# Ranked variants of an antibody Fv against a Linum RNase H type-1 domain

The target is an RNase H type-1 domain-containing protein from Linum.

Target sequence: MCVNTDGSVIQSQSSTSAGGVIRDDNGRFVKAFAVNLGGGSITRAELAGIEHGVKLAWAAGASKVLIQTDSTTAISLIESATQEHPHYRHIAEIRRWISRDWQVKLEHVYRETNYTADYLASLGHSLPIGLHVYELPSSTMAYWLYFDSIGVQTPRYINP

Starting Fv, with VH and VL each numbered sequentially: VH: EVQLVESGAEVKKPGSSVKVSCKASGGIFSLYHWSWVRQAPGQGLEWMGRINIILGDIRYAQKFQGRVTITADESTSTAYMELSSLRSEDTAVYYCARMPLFSNYRSKHYWGQGTTVTVSS VL: QSALTQPASVSGSLGQSVTISCTGTSSDIGDYDDVSWYQQHPGKAPNLMIYDNKPEPGVSNRFSGSKSGNTASLTISGLQAEDEADYYCSSYTRNSIWVFGGGTKLTVL

The predicted pose of the binder on its target:
């Protein structure tokens, strides 16, 4: 399974949220989520996205999961943060889920390939506090799922 | 830098036990799985088991179940493997290996230098 | 148990390419399993060369991995004398079993 996650902060509203989408090995929709975290930092949001994505992939029966995030900071924290870090309890929880009886790959992706997760993270700001799980895509979500599936990007110009 | 330093070579009699240590430096000791792998002279690599420190879970290869004990001491960053009821076929080089929790493009497996255990009468 | 089958030996001439195969069951080498390749010189610990079909940092791009069905392959191009070693494939089904191939002795002619 593949999980794309993102975090979002609206500083003017002191609002923090996360979101993500889970696809099977054929790229088909499995589940999506959005979570309203209330206040917090972008780091809290990015970690919450990964945590919920990992938990939902496990509950969906994944034996191998690829977690994709645009946050190199979140990846680095999961790899190497010590007990002194302000988010250590959250990082330790993610590590416990990762260390279960499955294969986990955690990699960085650019924001331009992560639109569905970005949409879900943004949606979280307008939802009641807590986790919201979607078993079926909305029409707006389906638009972004399609956009990510075709890999819409500016053509790369190869410099001499 | 990451280093895994194993204890020195040992000569043992049949029926005795051996305990090999693996002292780690670099990284956070509890954030890895610690495996033990052996290689008899002229033979291939053989996984013996591993310890998952985060979950407190220990797994042994079926061949060694009942004879091998794997432990770890977080305060000294040291993993241990004890093999009991030694036989001549247990003569081998014993390696510790550090396994990452998850893979990425920077994943690395690190191995100790190996500990030679000779079982002879 | 060795569920991973490798040829006992392969040979190649300097500057040529060789391929070492590693075949298992779908539970050992399937879509869910990452295959690793180790190089071992006499008297030394195994050195990880390939993880998930990609060379590790600092490993020459002459070394490449591929996987098709239940078979993984290590290809070494531009053979050099120092490539003469034993090569092991492995599959690590995390938290369960670490499985090794029987090893392949590469001779550089």
């Amino acid at each position: 399974m593949c999980v794309n996650t993102d975090g979002s902060v609206i500083q003017s509203q002191s609002s923090t949220s996360a979101g993500g989408v889970i696809r099977d090995d054929n790229g088909r929709f499995v589940k999506a989520f959005a979570v309203n975290l209330g206040g917090g930092s972008i780091t809290r949001a990015e970690l919450a996205g990964i945590e919920h994505g990992v938990k939902l992939a496990w509950a969906a029966g994944a034996s191998k999961v690829l977690i994709q995030t645009d946050s190199t900071t979140a990846i680095s924290l999961i790899e190497s943060a010590t007990q002194e870090h302000p988010h250590y309890r959250h990082i330790a929880e993610i590590r416990r889920w990762i260390s279960r009886d499955w294969q986990v790959k955690l990699e960085h992706v650019y924001r331009e390939t992560n639109y569905t997760a970005d949409y879900l993270a943004s949606l979280g700001h307008s939802l009641p506090i807590g986790l919201h799980v979607y078993e079926l895509p909305s029409s707006t979500m389906a638009y972004w799922l399609y956009f990510d599936s075709i890999g819409v990007q500016t053509p790369r110009y190869i410099n001499p | 830098e990451v280093q895994l330093v194993e204890s020195g070579a040992e000569v043992k009699k049949p029926g005795s036990s051996v305990k090999v240590s693996c002292k780690a430096s670099g990284g956070i000791f509890s954030l890895y799985h610690w495996s033990w792998v052996r290689q008899a002279p002229g033979q291939g690599l053989e996984w013996m088991g591993r310890i998952n420190i985060i979950l407190g879970d220990i797994r042994y290869a079926q061949k060694f179940q009942g004879r091998v004990t794997i432990t770890a001491d977080e305060s000294t960053s040291t993993a241990y493997m004890e093999l009991s009821s030694l036989r001549s076929e247990d003569t081998a080089v014993y390696y510790c290996a550090r396994m990452p929790l998850f893979s990425n493009y920077r994943s690395k497996h690190y191995w100790g230098q190996g500990t030679t255990v000779t079982v002879s009468s | 148990q060795s569920a991973l089958t490798q040829p006992a030996s392969v040979s190649g001439s300097l500057g040529q390419s060789v391929t070492i195969s590693c075949t298992g069951t779908s539970s050992d080498i399937g879509d869910y399993d990452d295959v690793s390749w180790y190089q071992q010189h006499p008297g030394k610990a195994p050195n990880l060369m390939i993880y998930d079909n990609k060379p590790e940092p600092g490993v020459s791009n002459r070394f490449s991995g591929s996987k098709s069905g239940n078979t993984a392959s290590l290809t070494i191009s531009g053979l050099q004398a120092e490539d003469e070693a034993d090569y092991y494939c492995s599959s690590y089904t995390r938290n369960s079993i670490w499985v090794f191939g029987g090893g392949t002795k590469l001779t550089v002619l």

Every structure and outcome described here is computed, and none rests on a measured affinity.

## 1. VH positions 31 and 33

The first mutant swaps L to G at position 31 and H to Y at position 33, both in VH. Versus the starting design, which is the initial baseline, it is predicted to bind far worse.

In the baseline, VH L31 rests against target R95, while VH H33 only grazes target S99. The mutant cannot be placed reliably on the target, so its contacts are unknown. Glycine removes a nonpolar side chain and tyrosine adds bulk, and either could be responsible. Neither swap is kept.

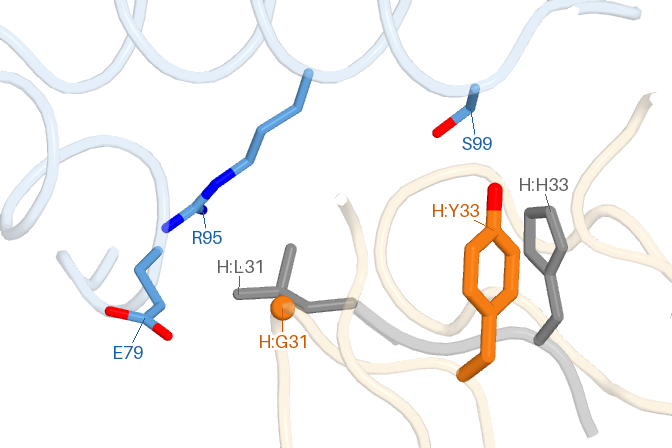
The VH swaps L to G at position 31 and H to Y at position 33, with old side chains in gray, new ones in orange, and target E79, R95 and S99 in blue. Here and below, any dashes link polar atoms that lie close in one sampled model; the text follows the consensus of the predictions, so the two can differ.

## 2. VH positions 31 and 102, VL position 92

Should L to N at VH position 31, F to L at VH position 102 and Y to D at VL position 92 be adopted together, the target is expected to be held more tightly.

VH F102 lies against target I78, E79, I98, V104 and L106. The smaller leucine keeps only the hydrophobic cluster of I98, V104 and L106. VH N31 still meets target R95, but VL D92 loses the backbone hydrogen bond that tyrosine makes with target Q103. Nearby, VH N104 trades its hydrogen bond with target E79 for one with the backbone of target L106. This comparison cannot apportion the credit, and all three swaps enter the baseline.

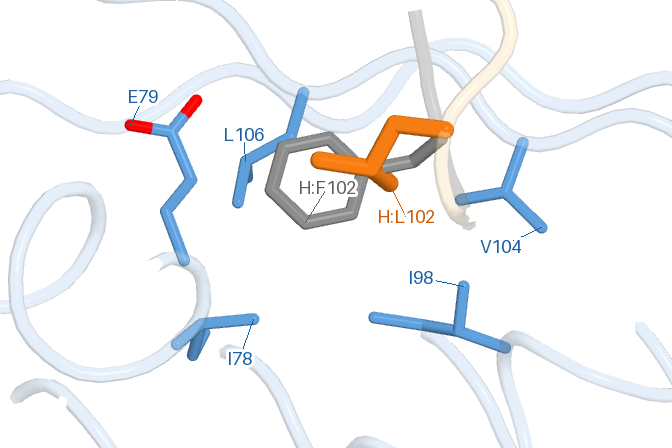
F to L at VH position 102, with target I78, E79, I98, V104 and L106.

## 3. VL position 94

The mutant with R to G at VL position 94 is predicted to associate far less readily than the baseline.

VL R94 forms a backbone-to-backbone hydrogen bond with target W102, whereas the mutant has no dependable binding geometry. Glycine can make that bond in principle, but its flexibility may unsettle CDR-L3 in this sequence background. Arginine stays.

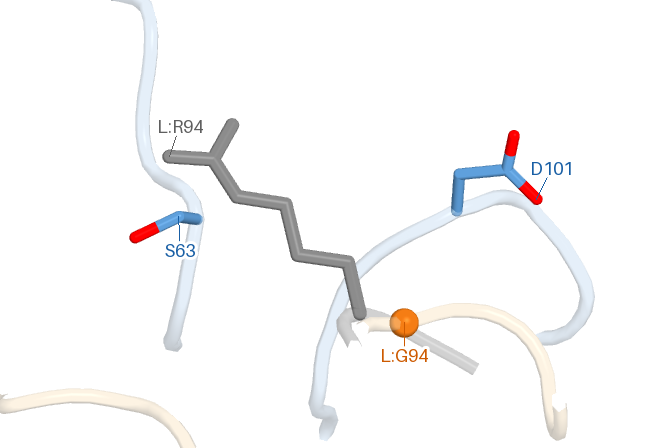
R to G at VL position 94, overlaid on the baseline's pose, with target S63 and D101.

## 4. VH position 31, VL position 92

With N to L at VH position 31 and D to Y at VL position 92, the Fv ranks above the baseline in predicted binding.

Both swaps restore starting residues. VH L31 contacts target R95 as asparagine does, and may better suit the aliphatic stretch of that arginine. VL Y92 regains its backbone hydrogen bond with target Q103. Elsewhere, VH L55 settles against target S99 and VH Y105 hydrogen-bonds to target E79, although VL D52 loses its salt bridge with target K105.

This mutant becomes the baseline. It differs from the start only by F to L at VH position 102, which isolates that swap as favorable, perhaps because leucine fits the hydrophobic cluster more easily than a ring does.

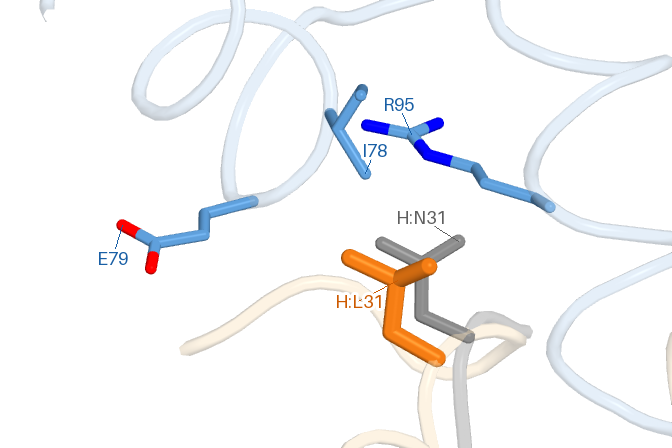
N to L at VH position 31, with target I78, E79 and R95.

## 5. VH position 104, VL position 52

Versus the baseline, the mutant combining N to D at VH position 104 and D to E at VL position 52 is predicted to bind worse.

VH N104 lies along target K105 and hydrogen-bonds to the backbone of target L106. Aspartate gives up these contacts and brings a negative charge near target E79, which also parts from VH Y105. The longer VL E52 gains a hydrogen bond to target Q103 and a salt bridge with target K105, where VL D52 has no lasting contact. These gains apparently fail to offset the losses, and the baseline stands.

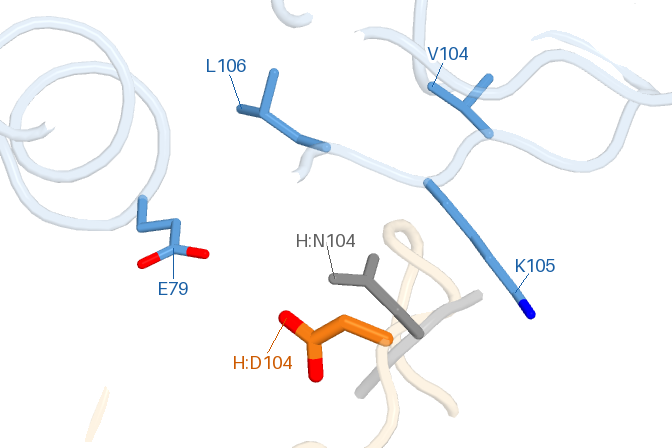
N to D at VH position 104, with target E79, V104, K105 and L106.

## 6. VH position 50

Should R to G at VH position 50 be adopted, the target is expected to be held more weakly.

VH R50 forms a salt bridge with D101 in a target loop, while glycine makes no persistent contact. The result suggests that this charge pairing matters, and arginine is retained.

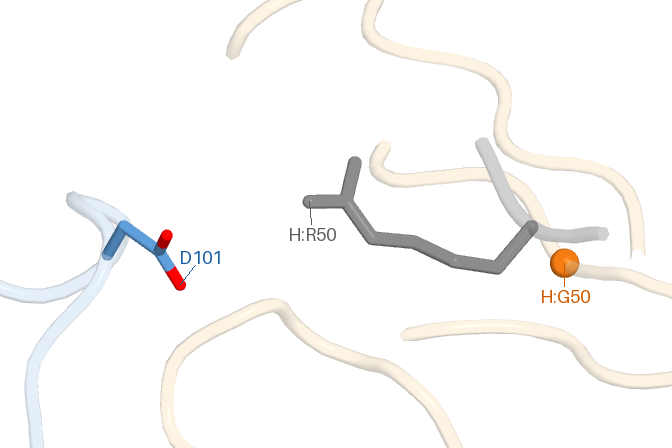
R to G at VH position 50, with target D101.

## 7. VH positions 33, 52 and 103

The VH mutant carrying H to Y at position 33, N to Y at position 52 and S to M at position 103 is predicted to associate far less readily than the baseline.

VH N52 hydrogen-bonds to the backbone of target S99, and VH S103 bonds to the backbone of target V104 through both main chain and side chain. These bonds vanish: VH Y52 leans on target R95 instead, and VH M103 merely brushes target K105. VH position 33 stays marginal to target S99. The Fv shifts, separating VH R50 from target D101. Larger side chains plausibly obstruct the close approach that backbone bonding requires, though no single swap can be blamed. None is kept.

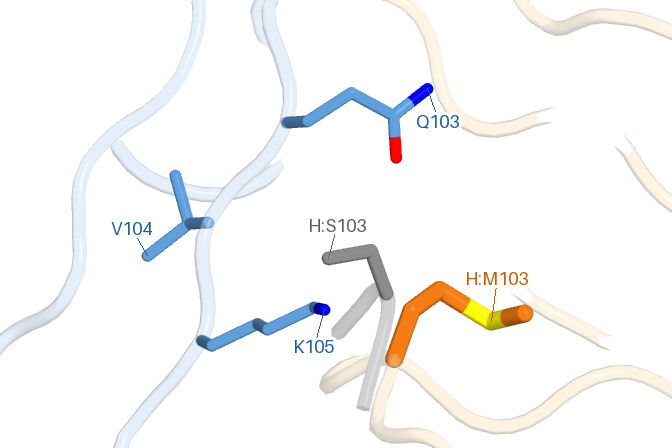
S to M at VH position 103, with target Q103, V104 and K105.

## 8. VL position 32

With Y to Q at VL position 32, the Fv ranks roughly alongside the baseline in predicted binding.

VL Y32 only skims target K64 and Q103. Glutamine hydrogen-bonds to target Q103, and VL R94 also comes to rest against that residue. The new bond may do little more than replace bonds to water. The baseline keeps tyrosine.

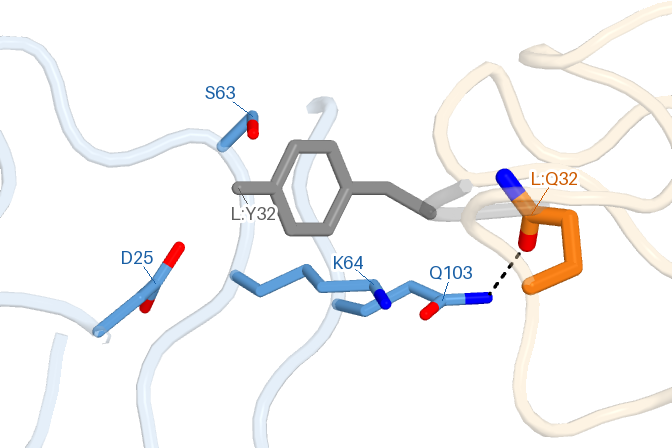
Y to Q at VL position 32, with target D25, S63, K64 and Q103.

## 9. VH position 55

Versus the baseline, L to Y at VH position 55 gives far worse predicted binding.

VH L55 nestles among target R96, S99 and R100, where a helix gives way to a loop. Tyrosine retains only target R100. Its long, flat ring probably cannot follow a surface that suits a compact, branched side chain. Leucine stays.

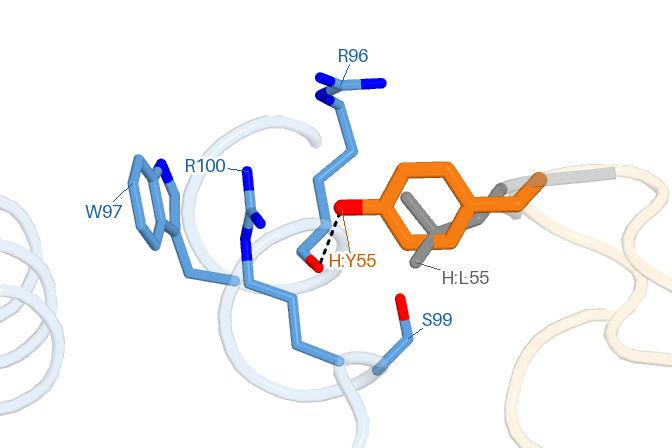
L to Y at VH position 55, with target R96, W97, S99 and R100.

## 10. VH position 104, VL positions 32 and 92

Should N to G at VH position 104, Y to D at VL position 32 and Y to W at VL position 92 be adopted, the target is expected to be held more weakly.

VH G104 loses the asparagine's hold on target K105 and L106, and VH Y105 again leaves target E79. VL W92 lacks the backbone hydrogen bond with target Q103. In exchange, VL D32 hydrogen-bonds to target S63 and VL D34 forms a salt bridge with target K64. The losses seem to outweigh these additions, and the swaps are set aside.

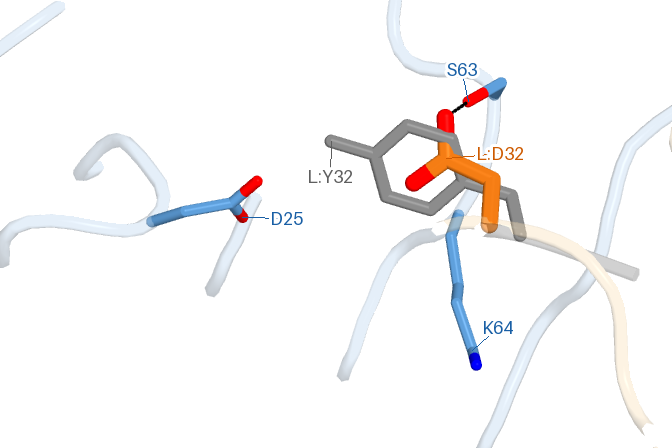
Y to D at VL position 32, with target D25, S63 and K64.

## 11. VH positions 28, 59 and 102

The VH mutant with I to L at position 28, R to L at position 59 and L to D at position 102 is predicted to associate far less readily than the baseline.

In the baseline, VH I28 touches target S80, VH R59 forms a salt bridge with target D101, and VH L102 sits against target I98, V104 and L106. No trustworthy complex emerges for the mutant. Removing a charge partner and offering a carboxylate to a hydrophobic cluster are both plausible costs, but they cannot be separated here. The baseline is unchanged.

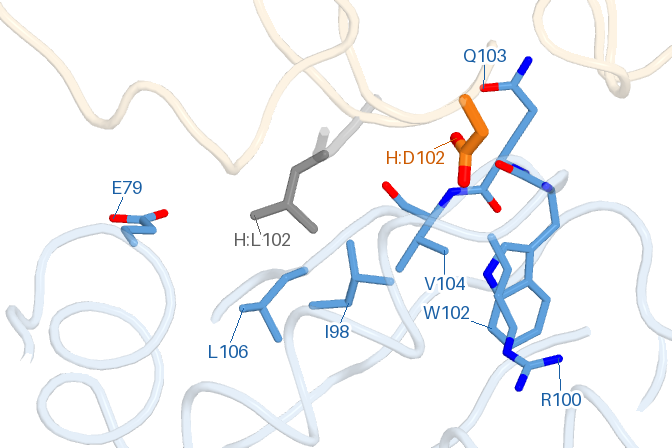
L to D at VH position 102, overlaid on the baseline's pose, with target E79, I98, R100, W102, Q103, V104 and L106.

## 12. VH position 104

With N to T at VH position 104, the Fv ranks far below the baseline in predicted binding.

Threonine makes only glancing contact with target E79 and L106, losing the asparagine's bond to the L106 backbone. VH S103 gains contact with target K105 but loses its side-chain bond to target V104, and VH Y105 releases target E79. Threonine is shorter and branches close to the main chain, so it may both miss the bond and distort its CDR-H3 neighbors. Asparagine is retained.

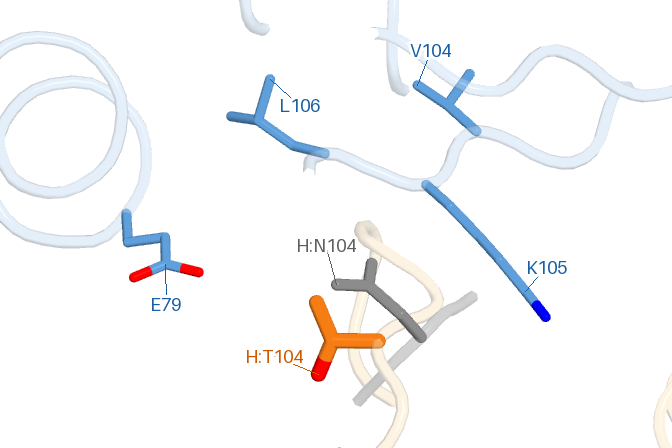
N to T at VH position 104, with target E79, V104, K105 and L106.

## 13. VH positions 103 and 104

Versus the baseline, the VH mutant pairing S to N at position 103 with N to T at position 104 is predicted to bind far worse.

VH N103 pairs its backbone with target V104 and L106 and lies against target K105. VH T104 hydrogen-bonds to target E79, and VL D34 and D52 gain salt bridges with target K64. These new contacts do not explain the result. As in mutant 12, however, the side-chain bonds from VH S103 and N104 to the target backbone are missing, as is the contact between VH Y105 and target E79. Neither swap is kept.

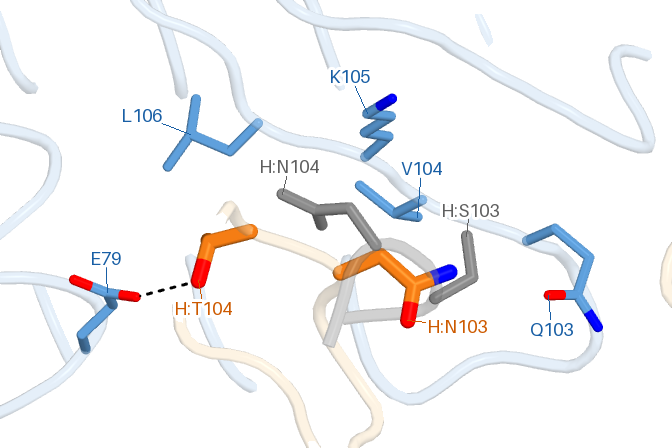
S to N at VH position 103 and N to T at VH position 104, with target E79, Q103, V104, K105 and L106.

## 14. VL position 94

Should R to G at VL position 94 be adopted in the present baseline, the target is expected to be held more tightly.

Here VL R94 only brushes target D101, W102 and Q103. Glycine forms a backbone-to-backbone hydrogen bond with target W102. VH H33 and N52 also gain hydrogen bonds to target S99, and VH S103 gains one to target Q103.

The same swap fares far worse in mutant 3, where the baseline carries VH N31 and VL D92 and arginine already makes the backbone bond. Flexibility may therefore disturb a loop that is already seated yet help one that is not. The swap is carried forward.

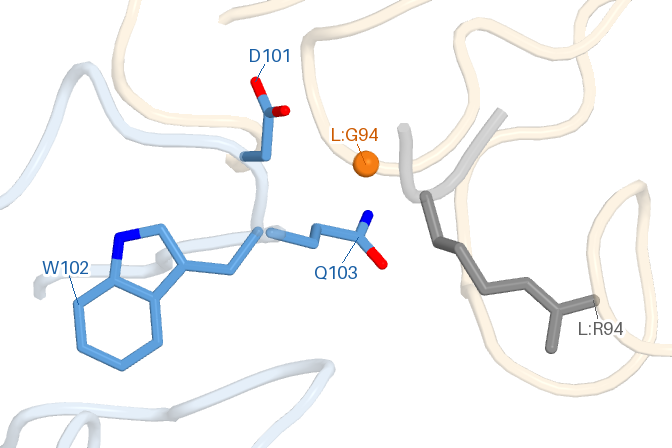
R to G at VL position 94, with target D101, W102 and Q103.

## The resulting design and the target's preferences

Mutant 14 is the best design overall, with a confidently modelled interface and far better predicted binding than the start. It differs from the start by F to L at VH position 102 and R to G at VL position 94.

Final Fv: VH: EVQLVESGAEVKKPGSSVKVSCKASGGIFSLYHWSWVRQAPGQGLEWMGRINIILGDIRYAQKFQGRVTITADESTSTAYMELSSLRSEDTAVYYCARMPLLSNYRSKHYWGQGTTVTVSS VL: QSALTQPASVSGSLGQSVTISCTGTSSDIGDYDDVSWYQQHPGKAPNLMIYDNKPEPGVSNRFSGSKSGNTASLTISGLQAEDEADYYCSSYTGNSIWVFGGGTKLTVL

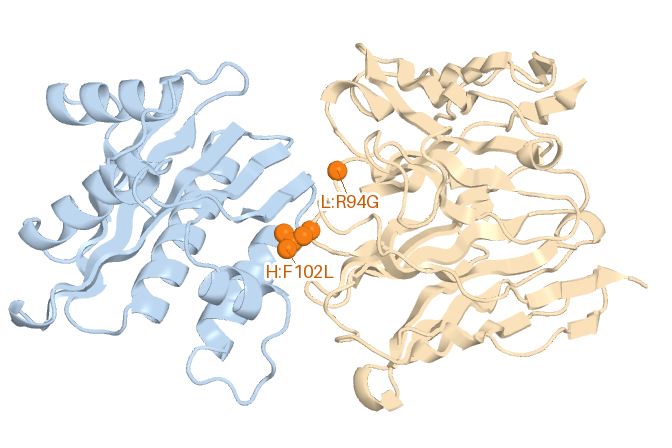
The whole final complex, with the target in pale blue, the Fv in pale orange and the side chains that differ from the start as orange spheres.

The predictions favor a CDR-H3 that lies closely along the target strand from Q103 to L106. This means a moderately sized aliphatic residue at VH 102 for target I98, V104 and L106, with serine at VH 103 and asparagine at VH 104 to bond to the strand's backbone. Every mutant that replaces this asparagine ranks lower and loses the contact between VH Y105 and target E79.

Along the target's helix and loop from R95 to W102, the predictions favor leucines at VH 31 and 55, a small polar residue at VH 52, and arginines at VH 50 and 59 opposite target D101. Of these, only positions 50 and 55 are tested alone. VL 32 accepts tyrosine or glutamine, while glycine at VL 94 is favored only in the background containing VH L31 and VL Y92.

The predictions disfavor tyrosine at VH 55, threonine at VH 104 and removal of the arginine at VH 50. Less directly, they argue against bulk at VH 52 and 103 and charge at VH 102. Added salt bridges to target K64 or K105 do not appear to compensate for a disturbed CDR-H3.